Tuning an antibody Fv against a bacterial DNA polymerase subunit beta

The target is bacterial DNA polymerase subunit beta, possibly a single domain of it: MWKRNGLGEKEMKRQEIIRKILENEKNIRDLGVETLFLFGSAVRGDLLPESDIDILVSFAVPADYRKYINLKFFLEEILDRPVDLVMESALKPRIRKKVESEMIRVA

The starting antibody Fv is: VH: EVQLQQSGAELVKPGASVKLSCTASGFDFTKLSMHWVKQRPEKGLEWIGRIAVIVDIIKYDPKFQDKATITADTSSNTAYLQLSSLTSEDTAVYYCAGSDYGPIEYWGQGTTLTVSS VL: DIQMTQSPASLSASVGETVTITCRASGNIKGYLAWYQQKQGKSPQLLVYNANILADGVPSRFSGSGSGTQYSLKINSLQPEDFGSYYCQHYSYRLDTFGGGTKLEIK

Predicted complex (target, then binder):
Amino acid sequence: MWKRNGLGEKEMKRQEIIRKILENEKNIRDLGVETLFLFGSAVRGDLLPESDIDILVSFAVPADYRKYINLKFFLEEILDRPVDLVMESALKPRIRKKVESEMIRVA
Amino acid sequence: EVQLQQSGAELVKPGASVKLSCTASGFDFTKLSMHWVKQRPEKGLEWIGRIAVIVDIIKYDPKFQDKATITADTSSNTAYLQLSSLTSEDTAVYYCAGSDYGPIEYWGQGTTLTVSS
Amino acid sequence: DIQMTQSPASLSASVGETVTITCRASGNIKGYLAWYQQKQGKSPQLLVYNANILADGVPSRFSGSGSGTQYSLKINSLQPEDFGSYYCQHYSYRLDTFGGGTKLEIK
Repeated sequence: MWKRNGLGEKEMKRQEIIRKILENEKNIRDLGVETLFLFGSAVRGDLLPESDIDILVSFAVPADYRKYINLKFFLEEILDRPVDLVMESALKPRIRKKVESEMIRVA
Repeated sequence: EVQLQQSGAELVKPGASVKLSCTASGFDFTKLSMHWVKQRPEKGLEWIGRIAVIVDIIKYDPKFQDKATITADTSSNTAYLQLSSLTSEDTAVYYCAGSDYGPIEYWGQGTTLTVSS
Repeated sequence: DIQMTQSPASLSASVGETVTITCRASGNIKGYLAWYQQKQGKSPQLLVYNANILADGVPSRFSGSGSGTQYSLKINSLQPEDFGSYYCQHYSYRLDTFGGGTKLEIK
């Protein structure tokens, strides 16, 4: 039986990102997060070294720029990767369908 | 108001080690990243590293990775900088500084370290 | 790792003049850049973050600008209290590197 070569490595990288976020779920909630989704190349399995991890966020109350900054850099600290943090309210209509069709809820 | 209070001046001999401290008040210490910054006479600011307190994640500038050890104690709201194998190049003012994961906003008063035989 | 090149290293100017200090990054720092002022014998203080946002209490004669790898701090109509040293710092990813500093002196 077995071994789906290539798919295992891509799935392991995605699972590591998800694990780190789940380990920090309380800290992420304490930063005001309502929902957190992973999308883009990390979900598709084509994440390059040092490339940004794409994350979609909604906050429990309307966020100011400070909440955005604090969450972005906290995520970068725990993931040890650049993070492109996108607020749901800033998601452009033209790409919303694509993002929503691929995104994975991680918090 | 957030305040960062640093330990007093130190005069030490080459080859020794020293541990500098920085105590935070007026803010939840666990929500800070605590930074250490070196400033030699007639030189600019040099970032040494930071500790993200709640997650205990520490980053160093590579120049300081074998010189500096950063720690924090949440029970005393205190961050520490230990410097080893001291030389005259370690003579400087050392600042602790705090951020809530963005830019540094809060600065201690600085601790003067003099390394002299 | 990203290096910051700050210029000029020193600058003489008179009260009432307008000056500009620049920082160049060796890689794209995406606007995650701060400016600090340090007066003789004092700790640094935050002036600008995210390239162009004034910190609380900073006079409007200060302004920051730039994107990508090139950033500037402009001081309009210099006041006597503006003389001192200025530092840029990036916080875009992993390390928080300072520029070499600019000493602003009275002409």

All structures and binding effects described here are computed predictions, not measurements.

The first variant pairs H:Tyr101→Trp with L:Tyr93→His and is predicted to leave binding about the same. (H: and L: mark the heavy and light chains, each numbered sequentially; unprefixed residues are the target's.) In CDR-H3, tryptophan keeps the contacts with Asn70, Phe73 and Phe74 and adds Glu77. In CDR-L3, histidine still lies against Asp80, Arg81 and Pro82 but loses a hydrogen bond to the Asp80 backbone. Gains and losses may cancel. The starting design remains the template, the best design so far.

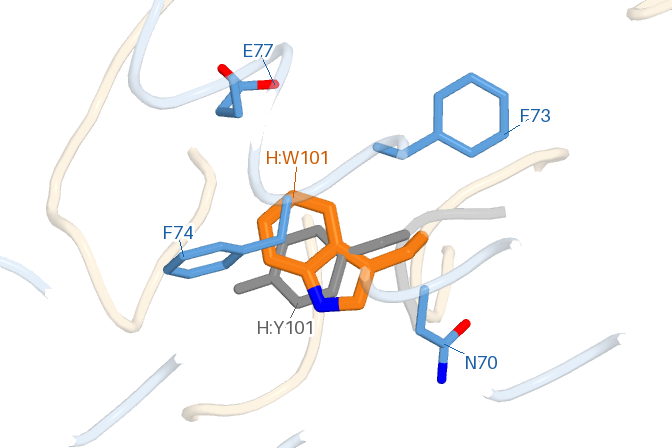
H:Tyr101→Trp beside Asn70, Phe73, Phe74 and Glu77, with the old side chain gray, the new one orange and the target blue. Each close-up shows one of several predicted models, with close polar atoms joined by dashes; the discussion ignores those that don't recur across predictions.

H:Ile54→Val with H:Glu105→Leu is predicted to boost binding. The smaller valine in CDR-H2 still rests on Asn27, while leucine in CDR-H3 gives up a salt bridge and only grazes Arg66. These contacts do not explain the gain. Both swaps enter the template.

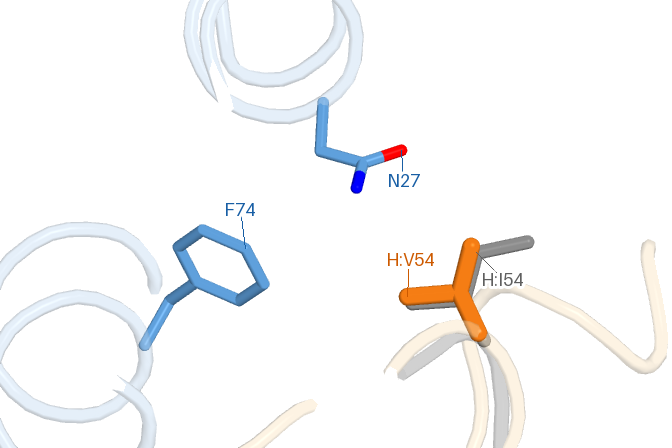
H:Ile54→Val with Asn27 and Phe74.

Combining H:Tyr101→Asp and L:Tyr93→Gly is predicted to diminish binding sharply, and the complex cannot be modelled reliably. Aspartate puts a charge where a ring covered Phe73 and Phe74, and glycine leaves no side chain to meet Glu76, Asp80, Arg81 and Pro82. Either loss could be costly, and the template stays.

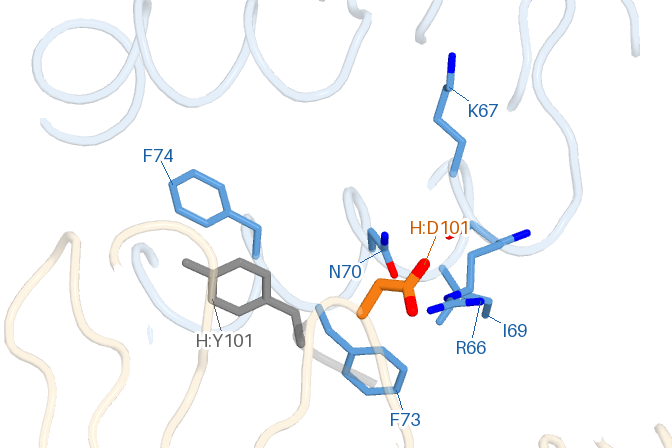
H:Tyr101→Asp laid onto the template's pose, near Asn70, Phe73 and Phe74.

H:Tyr106→Leu and L:Tyr93→Ile together are predicted to diminish binding. The CDR-H3 tyrosine only brushed Arg66, and leucine makes no lasting contact. Isoleucine keeps Glu76, Asp80 and Arg81 but misses Pro82, perhaps because it lacks a ring's flat face. Elsewhere, the light chain gains contact with Ile69 while H:Ile57 loses Ile78. Neither swap is kept.

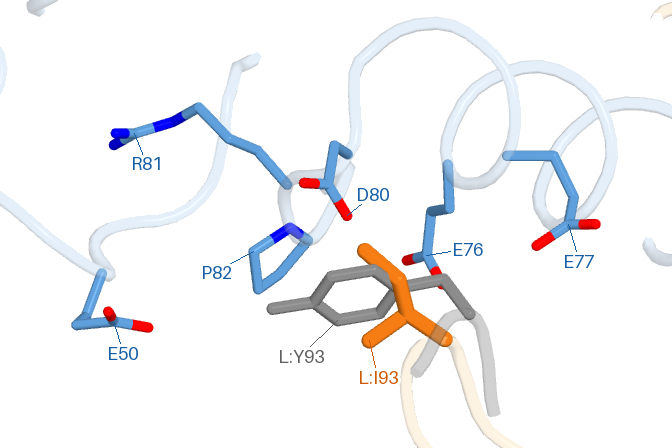
L:Tyr93→Ile with Glu76, Asp80, Arg81 and Pro82.

Next come H:Val55→Tyr and L:Tyr32→Arg, which are predicted to diminish binding greatly, with no dependable pose. Tyrosine may be too bulky for the spot where the CDR-H2 valine meets Phe74. In CDR-L1, arginine replaces a ring lying on Lys72 and Phe73 and could repel the lysine. The template is unchanged.

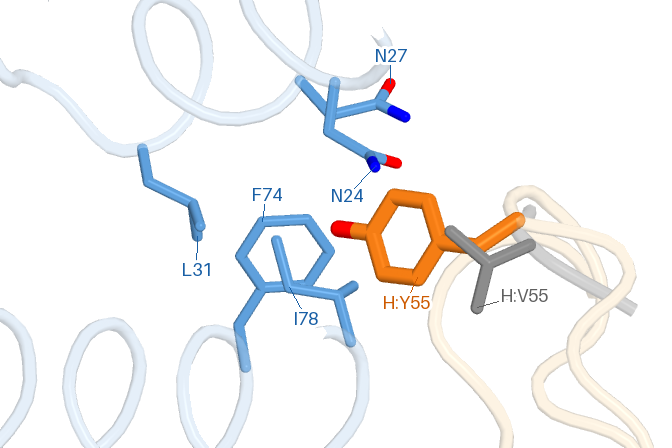
H:Val55→Tyr near Asn27, Leu31, Phe74 and Ile78.

A variant with H:Asp100→Lys and H:Tyr101→Trp is predicted to diminish binding steeply, and its placement is uncertain. The CDR-H3 aspartate formed a salt bridge with Arg66 and a hydrogen bond with Asn70, so lysine would bring like charges together. Since tryptophan was tolerated in the first variant, lysine is the likelier cause, though it is not tested alone. Both are dropped.

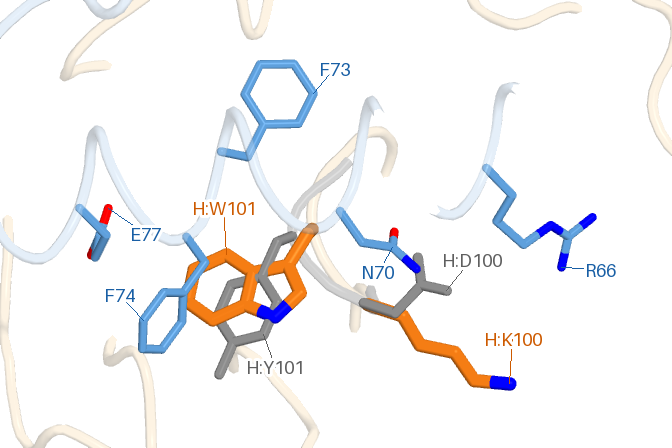
H:Asp100→Lys and H:Tyr101→Trp with Arg66, Asn70, Phe73 and Phe74.

H:Val55→Ala plus L:Tyr93→Leu is predicted to diminish binding by a wide margin. Alanine no longer reaches Phe74 and only skims Ile78, whereas leucine keeps all four of the tyrosine's packing partners. Lost hydrophobic contact with Phe74 is a plausible cause, but leucine may also fit less well. The template holds.

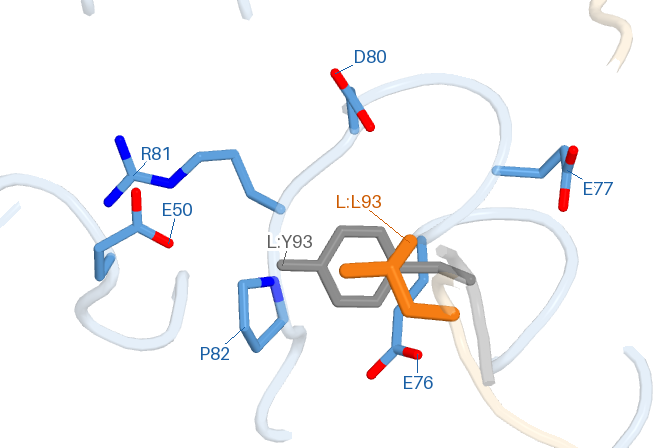
L:Tyr93→Leu with Glu76, Asp80, Arg81 and Pro82.

Making both H:Tyr101→Trp and L:Tyr93→Trp is predicted to diminish binding heavily. Each tryptophan keeps its predecessor's contacts, and H:Trp101 adds Asn70 and Glu77. However, H:Val54 leaves Asn27 and H:Ile57 leaves Ile78, suggesting that the two larger rings shift CDR-H2 off the target. The pair is discarded.

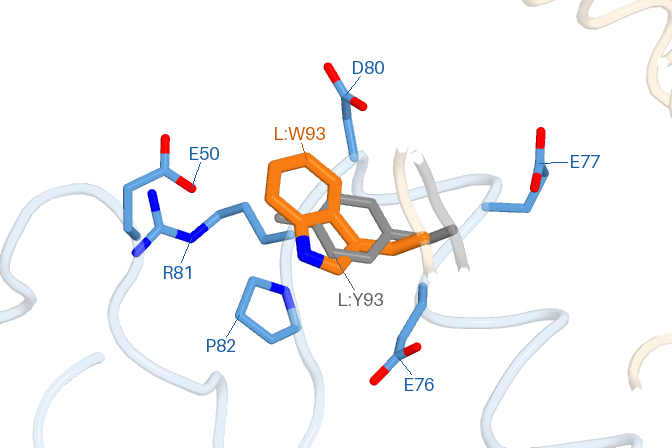
L:Tyr93→Trp with Glu76, Asp80, Arg81 and Pro82.

H:Asp100→Ser with H:Tyr101→Leu is predicted to diminish binding severely, leaving no trustworthy model of the complex. Serine cannot make the salt bridge to Arg66, and leucine offers no aromatic ring to Phe73 and Phe74. Their effects cannot be separated, and the template stands.

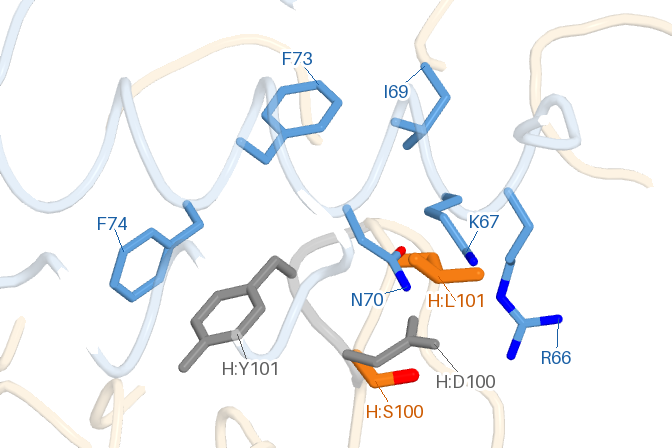
H:Asp100→Ser and H:Tyr101→Leu laid onto the template's pose, near Arg66, Asn70, Phe73 and Phe74.

The pairing of H:Asp100→His and L:Tyr91→Phe is predicted to boost binding. Histidine gives up the bonds to Arg66 and Asn70 and only brushes the latter, so those bonds appear dispensable. In CDR-L3, phenylalanine stays on Phe73. The gain may arise elsewhere: H:Lys31 in CDR-H1 now forms a salt bridge with Asp30, and L:Asn50 meets Ile69. This becomes the template.

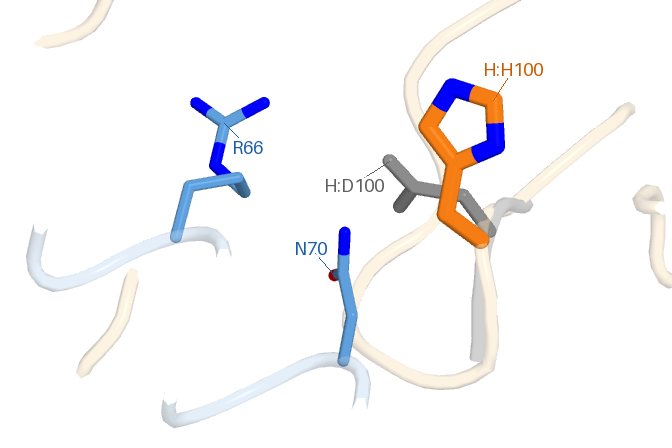
H:Asp100→His with Arg66 and Asn70.

Together, H:Arg50→Asn and L:Tyr49→Lys are predicted to diminish binding drastically, with no settled pose. Neutral asparagine cannot replace the CDR-H2 salt bridge to Glu77. The framework tyrosine lay just within reach of Tyr65 and Arg66, and lysine there might repel the arginine. Neither is carried forward.

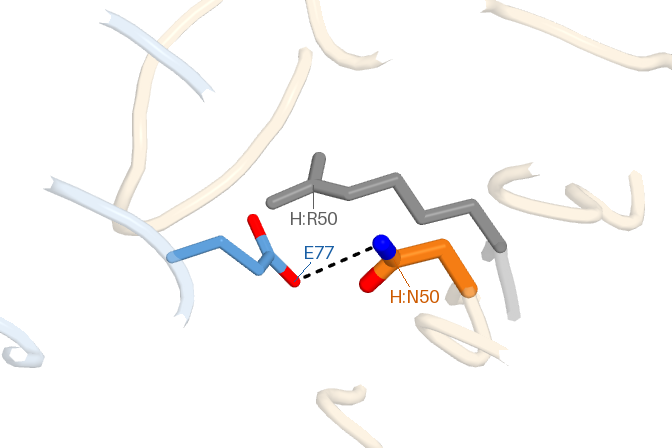
H:Arg50→Asn with Glu77.

H:Leu105→Glu, a return to the starting residue, and L:Phe91→Asn are jointly predicted to boost binding. Glutamate restores the salt bridge to Arg66, and asparagine still contacts Phe73. In addition, H:Tyr101 reaches Leu31, L:Tyr32 reaches Ile69, and L:Lys30 pairs with Asp52. The smaller residue at L:91 may let the loops settle closer. The restored bridge may help too, though an earlier variant improved while losing it. The template takes both swaps.

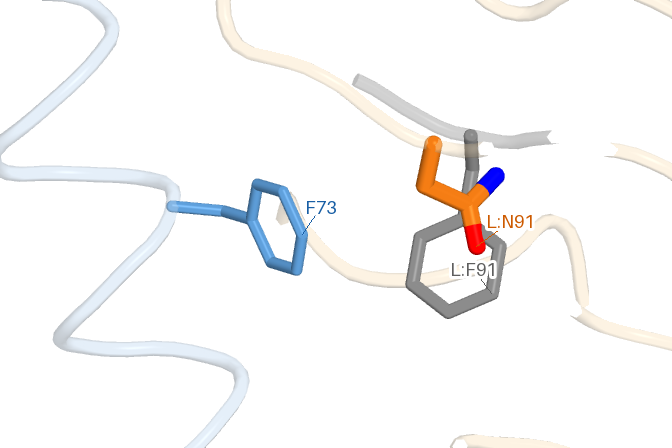
L:Phe91→Asn with Phe73.

With H:Arg50→Tyr and H:Pro103→Arg, the variant is predicted to diminish binding markedly and cannot be placed with confidence. The Glu77 salt bridge is again removed. The proline hardly touched Ile69, but it may hold CDR-H3 in shape, and arginine adds positive charge near Arg66. The template is retained.

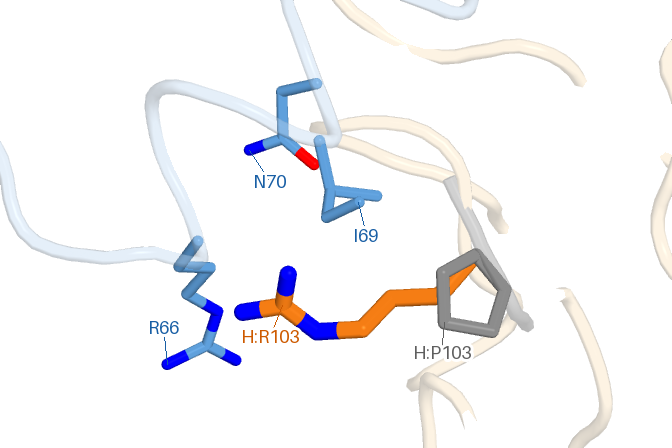
H:Pro103→Arg laid onto the template's pose, near Arg66, Ile69 and Asn70.

H:Lys31→Asn alongside L:Ser92→Arg is predicted to diminish binding greatly. Asparagine loses the salt bridge and packing with Asp30. In CDR-L3, arginine trades serine's faint contacts with Phe73 and Glu76 for a salt bridge to Asp52, while L:Tyr32 loses Ile69. The new charge pair apparently does not offset the losses, and the swaps are set aside.

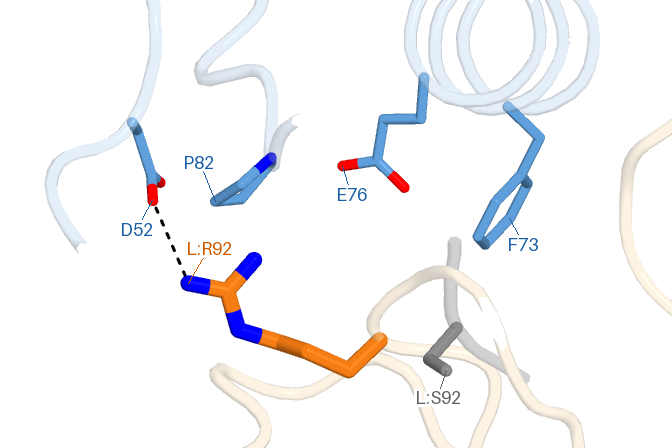
L:Ser92→Arg with Asp52, Phe73, Glu76 and Pro82.

H:Val55→Thr with H:Ile57→Phe is predicted to diminish binding strongly, and no reliable pose emerges. Threonine brings a hydroxyl to the hydrophobic contact with Phe74, and phenylalanine may crowd the space where isoleucine met Glu77 and Ile78. The template is left as it is.

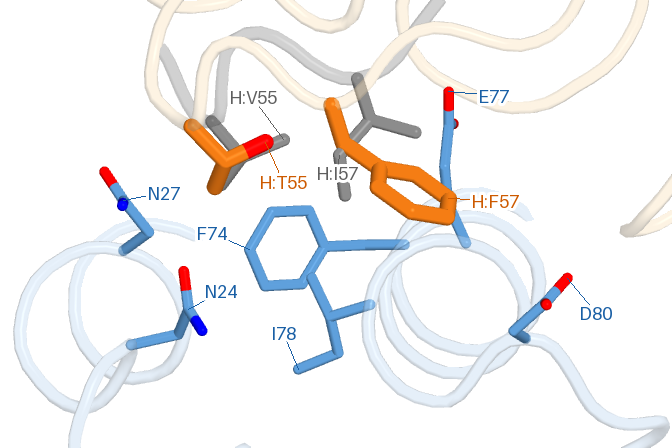
H:Val55→Thr and H:Ile57→Phe with Phe74, Glu77 and Ile78.

The best design overall carries H:Ile54→Val, H:Asp100→His and L:Tyr91→Asn. It has a confidently modelled interface and is predicted to bind far better than the start: VH: EVQLQQSGAELVKPGASVKLSCTASGFDFTKLSMHWVKQRPEKGLEWIGRIAVVVDIIKYDPKFQDKATITADTSSNTAYLQLSSLTSEDTAVYYCAGSHYGPIEYWGQGTTLTVSS VL: DIQMTQSPASLSASVGETVTITCRASGNIKGYLAWYQQKQGKSPQLLVYNANILADGVPSRFSGSGSGTQYSLKINSLQPEDFGSYYCQHNSYRLDTFGGGTKLEIK

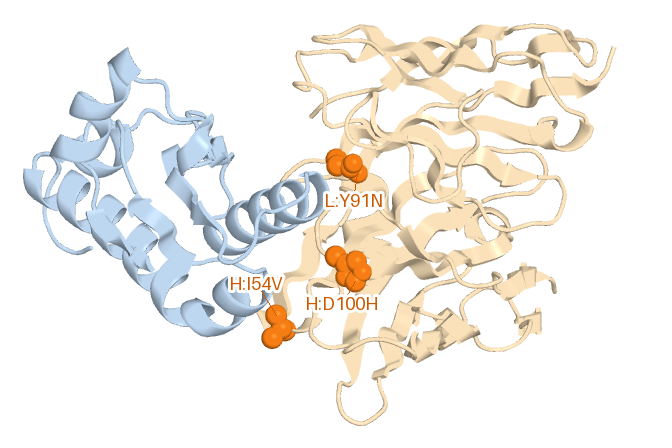
The final complex, with the target pale blue, the binder pale orange and the changed side chains as orange spheres.

The predictions favor a binder that covers the target's helical hydrophobic patch with well-sized side chains: tyrosines at H:101 and L:32 around Phe73, valine at H:55 on Phe74, and isoleucine at H:57 on Ile78. Tyrosine at L:93 suits the loop from Asp80 to Pro82. Around this core, they favor complementary charges: H:Arg50 and H:Lys59 at Glu77 and Asp80, H:Lys31 at Asp30, L:Lys30 at Asp52, and H:Glu105 at Arg66. H:100 need not be acidic, and L:91 need not be aromatic.

Because swaps come in pairs, the cautions are inferences. The predictions argue against removing the ring at H:101, replacing H:Arg50 or H:Lys31 with neutral residues, changing the size or polarity of H:Val55, putting tryptophan at both H:101 and L:93, and adding positive charge near Arg66 or Lys72.